# Mutating a minibinder against a putative pre-16S rRNA nuclease

The target is a putative pre-16S rRNA nuclease from Ktedonobacteria.

Target sequence: MARLIALDVGEARIGVAVCDASGFLASPYVTISVTRNDQQTWTEIQRIIDETDAEGLVVGLPISLDGQIHTQGQRIQSFAERLRSHITIPLTFWDERLSTVEAQRLLMQRGQDEGERRHSRGGRQRGKKRRRGQEIDALAAAVILQDYLDHHGK

Starting binder: SREARLREQLRELLPILEPMAKKYGSPIFDRLIYLVKRAQKTDDVERMENVIDLTILYLGAFEEAQ

Predicted complex (target, then binder):
């Protein structure tokens, strides 16, 4: 079974996930800090590819529910374009378009939604915040990878 | 049974995830909702556990990052 890794690409950090030997279950692997040194980022990703024996790399592409790729998605596409020439395995995007019925349901619900951000000022801003933020990126990558595997498995 | 407990846990996650997806608009919550619904229809207890674990861990990390 081909081993896959997935990236959740952010401005400051990249979350990495890997599937298990069976190719069915995704788990968080590591989070990479993005610096101004692009070469360091490419080197770290290739090291992870070598360490995991990955044969394919999945990059999550956030597409808005209106079906358009906005600024964040364009940044991720540009990042993936540059990364493709610095790694030894194929890179695939995974867009998260839902089924037509589910996407329509979510769009109707979002039209009624407003951002009451009661959790936006949680009291977890000490050292745990920094470490928790790094964990969330790898977990997001694992969600992306599990979603990919569920759509392409069996 | 283990399978019955896992199915109940999966059912309990949707009322938590759906408001979060609406409030924050993050694609990750949409993916989690999809994964939970898929896991509810499988007999694969390992997949059920993994989806539950990812959901709980992500929700906890998300709350900590706020």
């Amino acid at each position: 079974m081909a081993r896959l890794i997935a990236l959740d690409v952010g401005e400051a950090r990249i979350g990495v996930a890997v599937c298990d030997a069976s190719g069915f279950l995704a788990s968080p692997y590591v989070t990479i800090s993005v610096t101004r040194n692009d070469q360091q980022t490419w080197t770290e990703i290739q090291r992870i590819i070598d360490e995991t024996d990955a044969e394919g790399l999945v990059v999550g592409l956030p597409i808005s529910l209106d079906g358009q790729i906005h600024t964040q998605g364009q940044r991720i596409q540009s990042f993936a374009e540059r990364l493709r020439s610095h790694i030894t395995i194929p890179l695939t995007f995974w867009d998260e378009r839902l089924s037509t019925v589910e996407a329509q349901r979510l769009l109707m619900q979002r039209g009624q939604d407003e951002g009451e951000r009661r959790h936006s000022r949680g009291g977890r801003q000490r050292g745990k915040k920094r470490r928790r933020g790094q964990e969330i990126d790898a977990l997001a990558a694992a969600v992306i990878l599990q979603d990919y595997l569920d759509h392409h498995g069996k | 049974s283990r399978e019955a407990r896992l199915r109940e846990q999966l059912r309990e996650l949707l009322p938590i995830l759906e408001p979060m997806a609406k409030k924050y608009g993050s694609p990750i919550f949409d993916r989690l909702i999809y994964l939970v619904k898929r896991a509810q229809k499988t007999d694969d207890v390992e997949r059920m556990e993994n989806v539950i674990d990812l959901t709980i861990l992500y929700l906890g990390a998300f709350e900590e990052a706020q």

Every structure and binding outcome here was predicted by computation, and none was measured.

Round 1. Asp30Phe in the binder's second helix was paired with Ala65Leu in its third. Neither original residue touched the target consistently. The variant's predicted affinity was higher than the starting design's. The binder shifted, with Phe30 resting on target Thr100, Ala103 and Gln104, and Leu65 on target Gly133 and Ile136. The larger hydrophobic side chains probably buried more surface, though their effects could not be separated. Both mutations were carried forward.

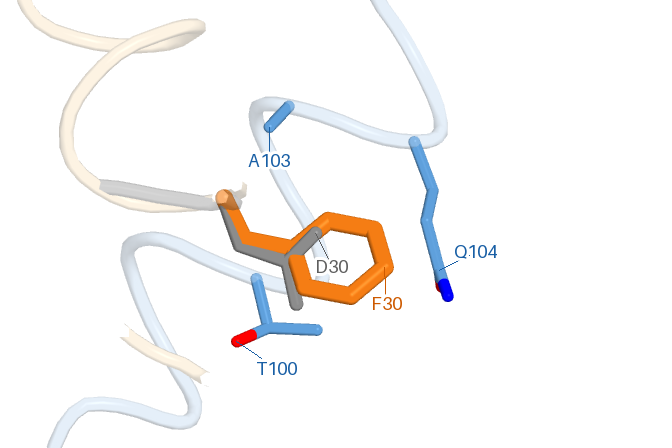
Asp30Phe beside target Thr100, Ala103 and Gln104, with the old side chain gray, the new one orange and target residues blue. Each close-up shows one of several predicted models, with close polar atoms joined by dashes; a bond that most other predictions lack is treated as absent in the text.

Round 2. Glu18Asp, in the first helix, came with Leu35His, in the second. Glu18 had touched target Leu107 and formed a salt bridge with Arg110, while Leu35 lay against target Gln146 and Asp150. Swapped into the best design so far, the pair severely impaired predicted binding. No reliable placement emerged. The shorter aspartate may have fallen short of its partner, or the polar histidine may have packed poorly where leucine had fitted.

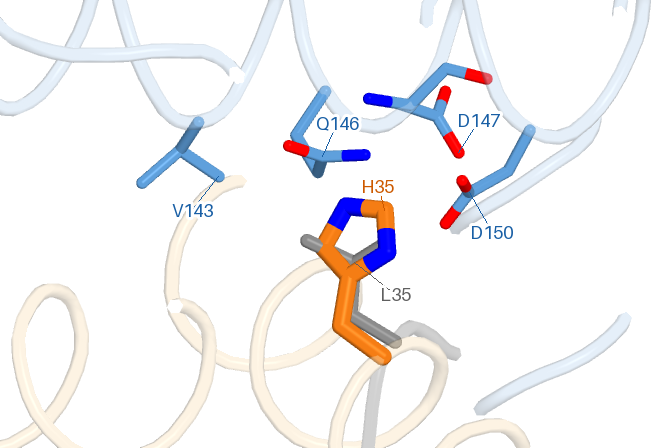
Leu35His near target Val143, Gln146, Asp147 and Asp150.

Round 3. The mutations were Phe30Asn, Ile33Leu, Leu54Phe and Ala61Gly. Binder Phe30 and Ile33 had covered the patch around target Ala103, while in the third helix Leu54 met target Ala142 and Ala61 met Ile136. The modelled complex appeared far less stable than with the best design so far. Its arrangement was too uncertain to show contacts. Losing the ring at 30, crowding position 54 and loosening a helix with glycine were all plausible causes.

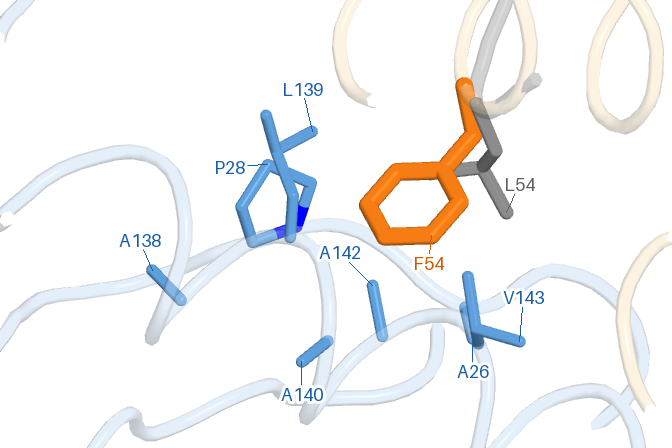
Leu54Phe, overlaid on the earlier pose, near target Leu139, Ala142 and Val143.

Round 4. This round combined Glu8Tyr, Arg47Val, Asn50Gly and Tyr58Asn. Glu8 had no lasting contact, and Arg47 formed a salt bridge with target Asp150. Asn50 touched target Leu25 and hydrogen-bonded to Gln146 and the Ala26 backbone, while Tyr58 covered target Ile136, Leu139 and Ala140. The prediction was that binding fell sharply. The binder found no convincing position, probably because polar anchoring and hydrophobic packing were stripped from its third helix together.

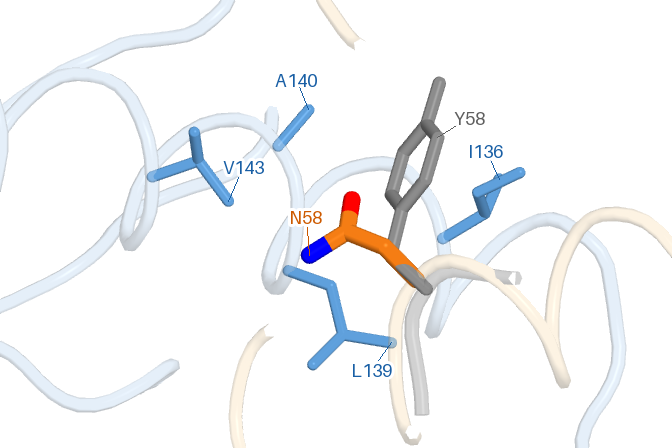
Tyr58Asn, overlaid on the earlier pose, near target Ile136, Leu139, Ala140 and Val143.

Round 5. Pro15Ala and Asn50His changed a first-helix proline that touched target Arg117 and the asparagine beside target Leu25, Ala26 and Gln146. Predicted affinity seemed about the same as for the best design so far. Ala15 lost the contact, but His50 reproduced the packing and hydrogen bonds of asparagine. Histidine can both donate and accept hydrogen bonds, which likely made it a workable substitute. Neither mutation was kept.

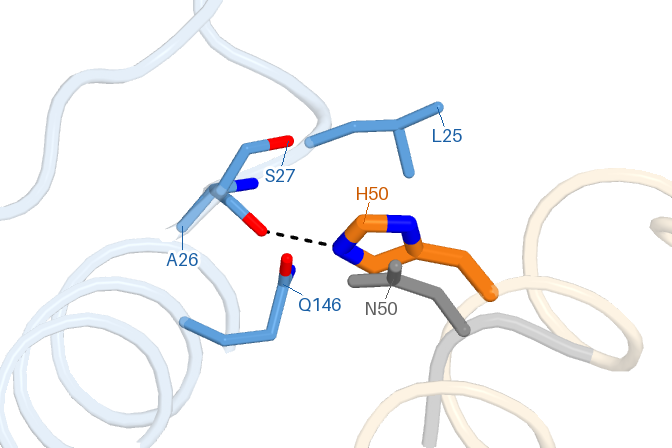
Asn50His beside target Leu25, Ala26, Ser27 and Gln146.

Round 6. Arg31His and Arg38Ala replaced two arginines in the second helix. Arg31 had lain across target Val143 and Ile144, forming salt bridges with Glu96 and Asp147. Arg38 had hydrogen-bonded to the backbone of target Asp150. Together, the mutations greatly weakened predicted binding. The binder took a different pose, with His31 over by target Ala26, Ala142, Val143 and Gln146, and Ala38 grazing Leu25. Removing positive charge opposite these acidic residues probably undid the original arrangement.

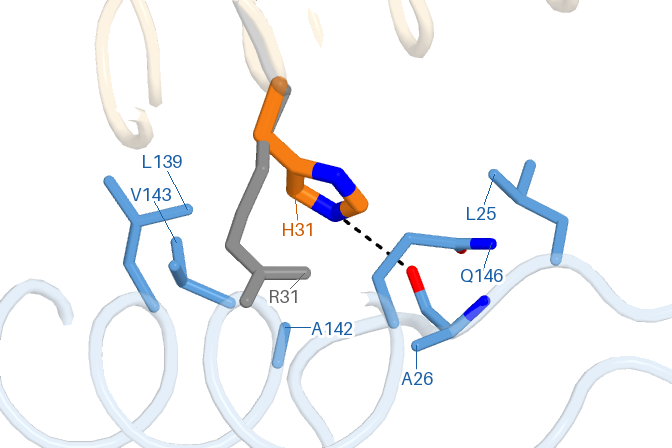
Arg31His, with the old binder overlaid on the new pose, near target Ala26, Ala142, Val143 and Gln146.

Round 7. Glu12Val, Leu35Ile, Tyr58Phe and Ala61Val were tried together. Glu12 had hydrogen-bonded to target Ser120, Leu35 touched Gln146 and Asp150, Tyr58 covered Ile136, Leu139 and Ala140, and Ala61 met Ile136. With these mutations, the modelled complex looked as stable as before. Val12 lost its contact, and Ile35 lay on target Gln146 and Asp147. Phe58 held target Ile136 and Ala140, while Val61 reached Arg132, Ile136 and Leu139. Hydrophobic coverage was apparently preserved without the tyrosine hydroxyl. The set was not retained.

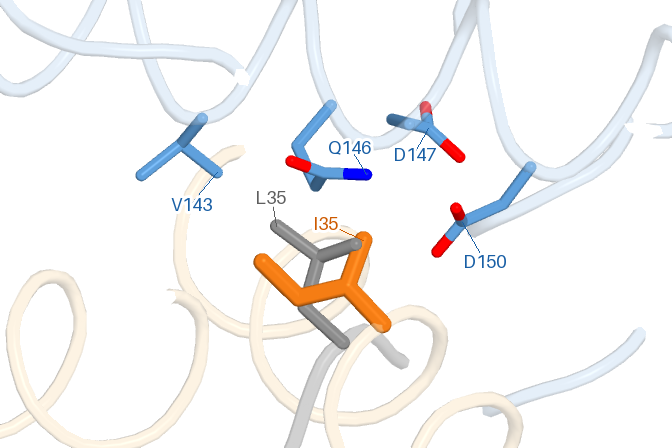
Leu35Ile near target Val143, Gln146, Asp147 and Asp150.

Round 8. Ile28Asn, in the second helix, accompanied Asn50His. Ile28 had rested on target Ala140 and Val143, and Asn50 beside target Leu25, Ala26 and Gln146. The computed verdict was that binding stayed level. Asn28 held only Val143, while His50 preserved the hydrogen bonds. The binder shifted, losing contacts around target Ala103 but bringing its Leu54 onto target Val143. Such gains may have offset the losses, and the best design so far stood.

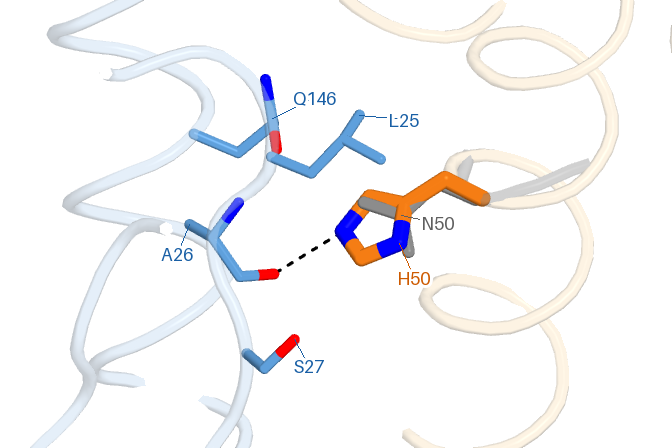
Asn50His, with the old binder overlaid on the new pose, near target Leu25, Ala26, Ser27 and Gln146.

Round 9. The mutations were Phe30Tyr, Arg31Glu, Leu32Arg and Glu46Ala. Phe30 had occupied the patch at target Ala103, Arg31 paired with target Glu96 and Asp147, Leu32 touched Val143, and Glu46 only brushed Leu25. Predicted affinity was far below that of the best design so far. No dependable pose was found. Glu31 would have faced like charges, and Arg32 would have put a charge against hydrophobic surface. Either could explain the loss, though neither was tested alone.

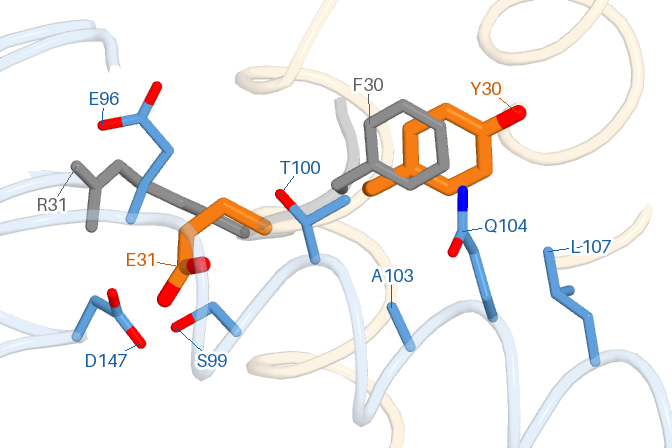
Arg31Glu and Phe30Tyr, overlaid on the earlier pose, near target Glu96, Ala103 and Asp147.

Round 10. Glu12Asp and Leu65Lys altered residues near opposite ends of the binder. Glu12 had hydrogen-bonded to target Ser120, and Leu65 lay on target Gly133 and Ile136. These swaps left predicted binding essentially unaltered. Asp12 made no regular contact. Lys65 still touched target Ile136, presumably through its hydrocarbon stem, but approached the like charge of target Arg13. A new salt bridge from binder Glu64 to target Arg130 may have compensated. The pair was set aside.

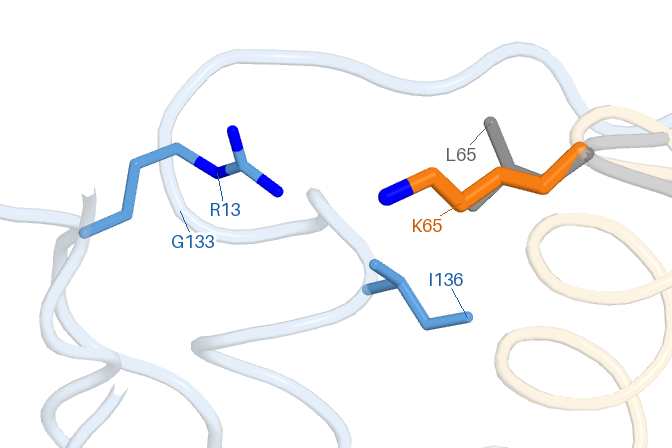
Leu65Lys near target Arg13, Gly133 and Ile136.

Round 11. This round joined Glu18Arg, Leu35Ile, Glu46Ala and Asn50His. Glu18 had engaged target Leu107 and Arg110, Leu35 touched Gln146 and Asp150, Glu46 brushed Leu25, and Asn50 sat by Leu25, Ala26 and Gln146. The modelled complex appeared more stable than with the best design so far. Arg18 merely grazed target Leu106, so the old salt bridge was evidently dispensable, and Ala46 still brushed Leu25. Ile35 met target Gln146 and Asp147. His50 gave up the hydrogen bond to target Gln146, kept the one to Ala26 and added packing on Ser27. Binder Tyr34, Arg47 and Leu54 also gained contacts. Since Ile35 and His50 had appeared in neutral rounds, the benefit may have depended on the combination. All four mutations were carried forward.

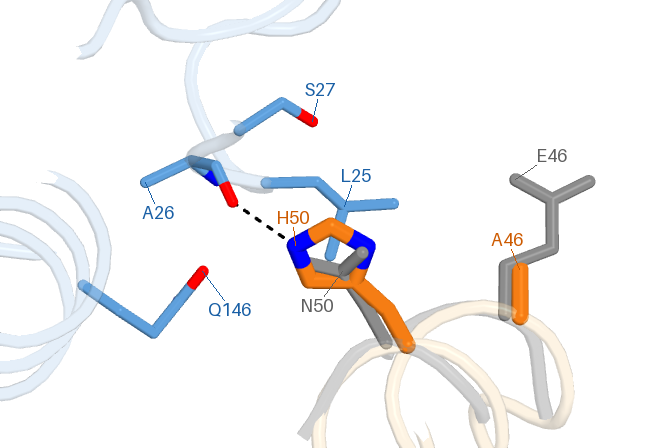
Asn50His and Glu46Ala, with the old binder overlaid on the new pose, near target Leu25, Ala26, Ser27 and Gln146.

Round 12. Pro27Arg and Arg38Lys fell at either end of the second helix. Pro27 had skimmed target Pro62 and Ile63, and Arg38 rested on target Asp150. The prediction was no real change in binding. Arg27 hydrogen-bonded to the backbone of target Ile63 and touched Leu98, while Lys38 stayed on Asp150, probably because it was also long and positive. The contacts did not explain why the added hydrogen bond brought no gain. Neither mutation was adopted.

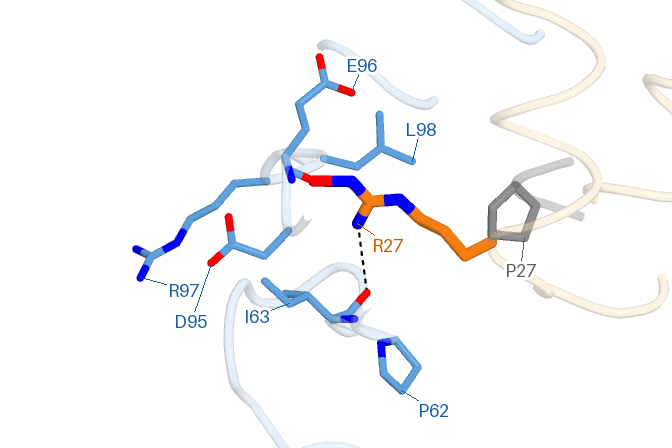
Pro27Arg near target Pro62, Ile63 and Leu98.

Round 13. Arg47Tyr and Val51Ile both lay in the third helix. Arg47 had touched target Leu25 and formed a salt bridge with Asp150, whereas Val51 had no consistent partner. Predicted affinity seemingly matched that of the best design so far, which stayed in place. In a shifted pose, Tyr47 touched both of the arginine's partners and hydrogen-bonded to Asp150, and Ile51 reached target Gln146. A long hydrogen-bond donor could apparently stand in for the charge at 47.

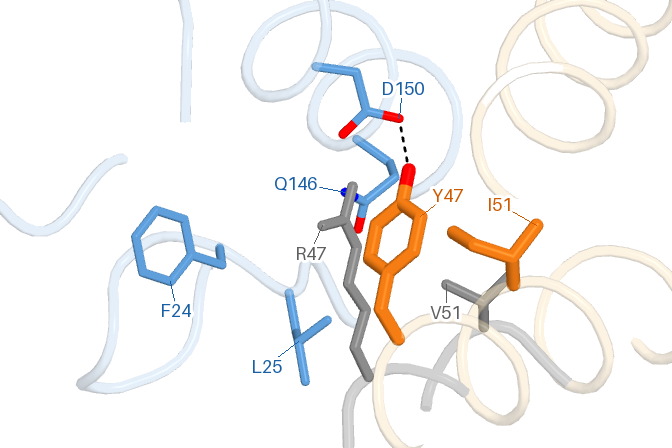
Arg47Tyr and Val51Ile near target Phe24, Leu25, Gln146 and Asp150.

Round 14. Arg31Leu was paired with Leu65Met. Arg31 now lay on target Val143 and Ile144, with a salt bridge to Asp147 and a hydrogen bond to the Trp94 backbone. Binder Leu65 touched target Gly133 and Ile136. Placed in the best design so far, the mutations impaired predicted binding. The pose moved, and Leu31 kept the packing but lost the polar bonds, while Met65 held only Ile136. Because position 65 had tolerated lysine, losing the arginine was the likelier cause.

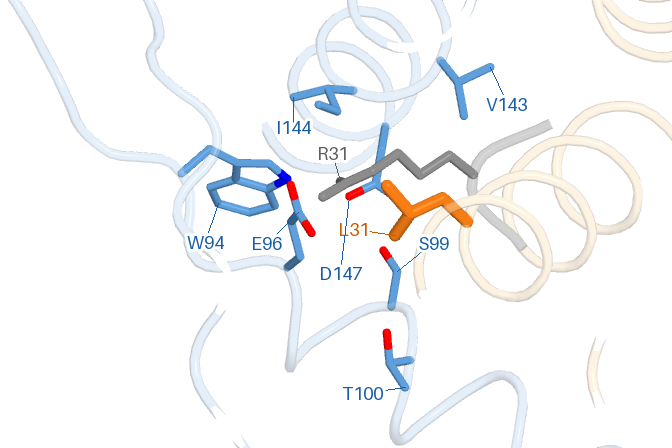
Arg31Leu near target Trp94, Glu96, Val143, Ile144 and Asp147.

Round 15. The mutations were Arg18Phe, Arg31His, Glu64Lys and Gln66Glu. Arg31 had engaged target Trp94, Val143, Ile144 and Asp147. Arg18 grazed target Leu106, Glu64 grazed Lys128 and Lys129, and the terminal Gln66 had no stable contact. The modelled complex looked less stable than with the best design so far. Phe18 settled on target Leu106, Leu107 and Arg110, while Lys64 and Glu66 made only glancing contacts. His31 touched target Glu96 and hydrogen-bonded to Asp147, but lost the salt bridge and the contacts with Trp94, Val143 and Ile144. Shorter and usually uncharged, histidine was probably a poor replacement.

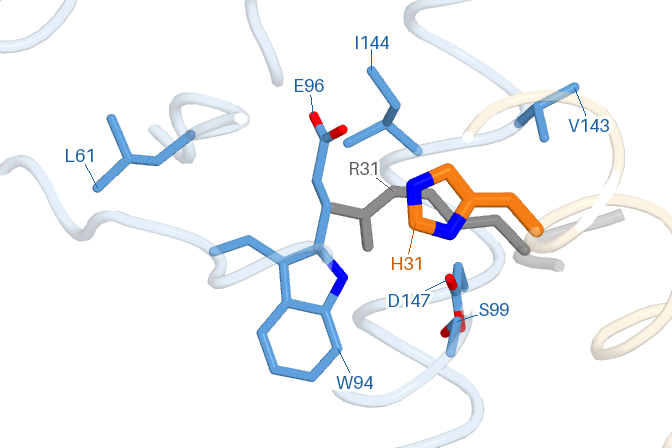
Arg31His near target Trp94, Glu96, Val143, Ile144 and Asp147.

Round 16. Tyr34Arg in the second helix came with Gly60Thr in the third. Tyr34 had lain against target Asp150 and His151, and Gly60 had no lasting contact. The computed verdict was that binding held steady. The binder shifted, with Arg34 touching target Leu106 and forming a salt bridge with Asp147, while Thr60 remained unengaged. The charge pair may simply have balanced the lost aromatic packing. Neither mutation was kept.

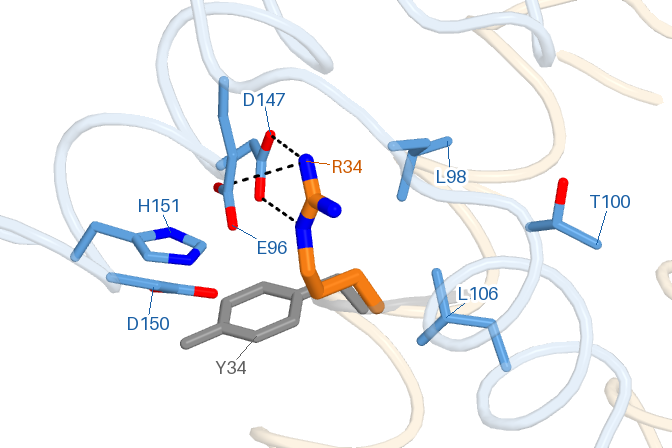
Tyr34Arg near target Leu106, Asp147, Asp150 and His151.

The best design overall came from round 11. It carried Asp30Phe, Ala65Leu, Glu18Arg, Leu35Ile, Glu46Ala and Asn50His, and was predicted to bind better than the start, with a confidently modelled interface.

Final binder: SREARLREQLRELLPILRPMAKKYGSPIFFRLIYIVKRAQKTDDVARMEHVIDLTILYLGAFEELQ

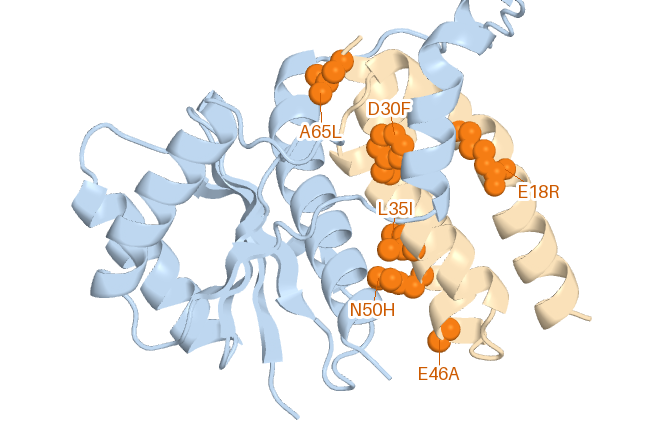
The final complex, with the target pale blue, the binder pale orange and side chains that differ from the start as orange spheres.

The predictions favored a binder whose second and third helices covered the target's helical surface from Ile136 to His151. The hydrophobic part was met by binder Ile28, Leu32, Leu54, Leu57, Tyr58, Ala61, Phe62 and Leu65, with Phe30 reaching toward target Ala103. Position 58 accepted either aromatic residue tried, 61 accepted valine, and 35 suited leucine or isoleucine. Asparagine at 28 and lysine at 65 were tolerated without gain.

The clearest preference was for arginine at binder position 31, whose stem crossed target Val143 and Ile144 while its charge met Asp147. Every variant that replaced it had weaker predicted binding, though each carried other mutations too. Near target Asp150, the models favored long hydrogen-bond donors, namely arginine or lysine at 38 and arginine or tyrosine at 47. Position 50 suited histidine or asparagine, both able to bond to the backbone of target Ala26.

On this computed evidence, the changes to avoid were losing Arg31, putting a charge at 32, histidine at 35 or a bulky ring at 54, shrinking the aromatics at 30 and 58 to asparagine, and placing glycine at 50 or 61. Each was seen only in combination, so these remain cautions rather than separately established effects.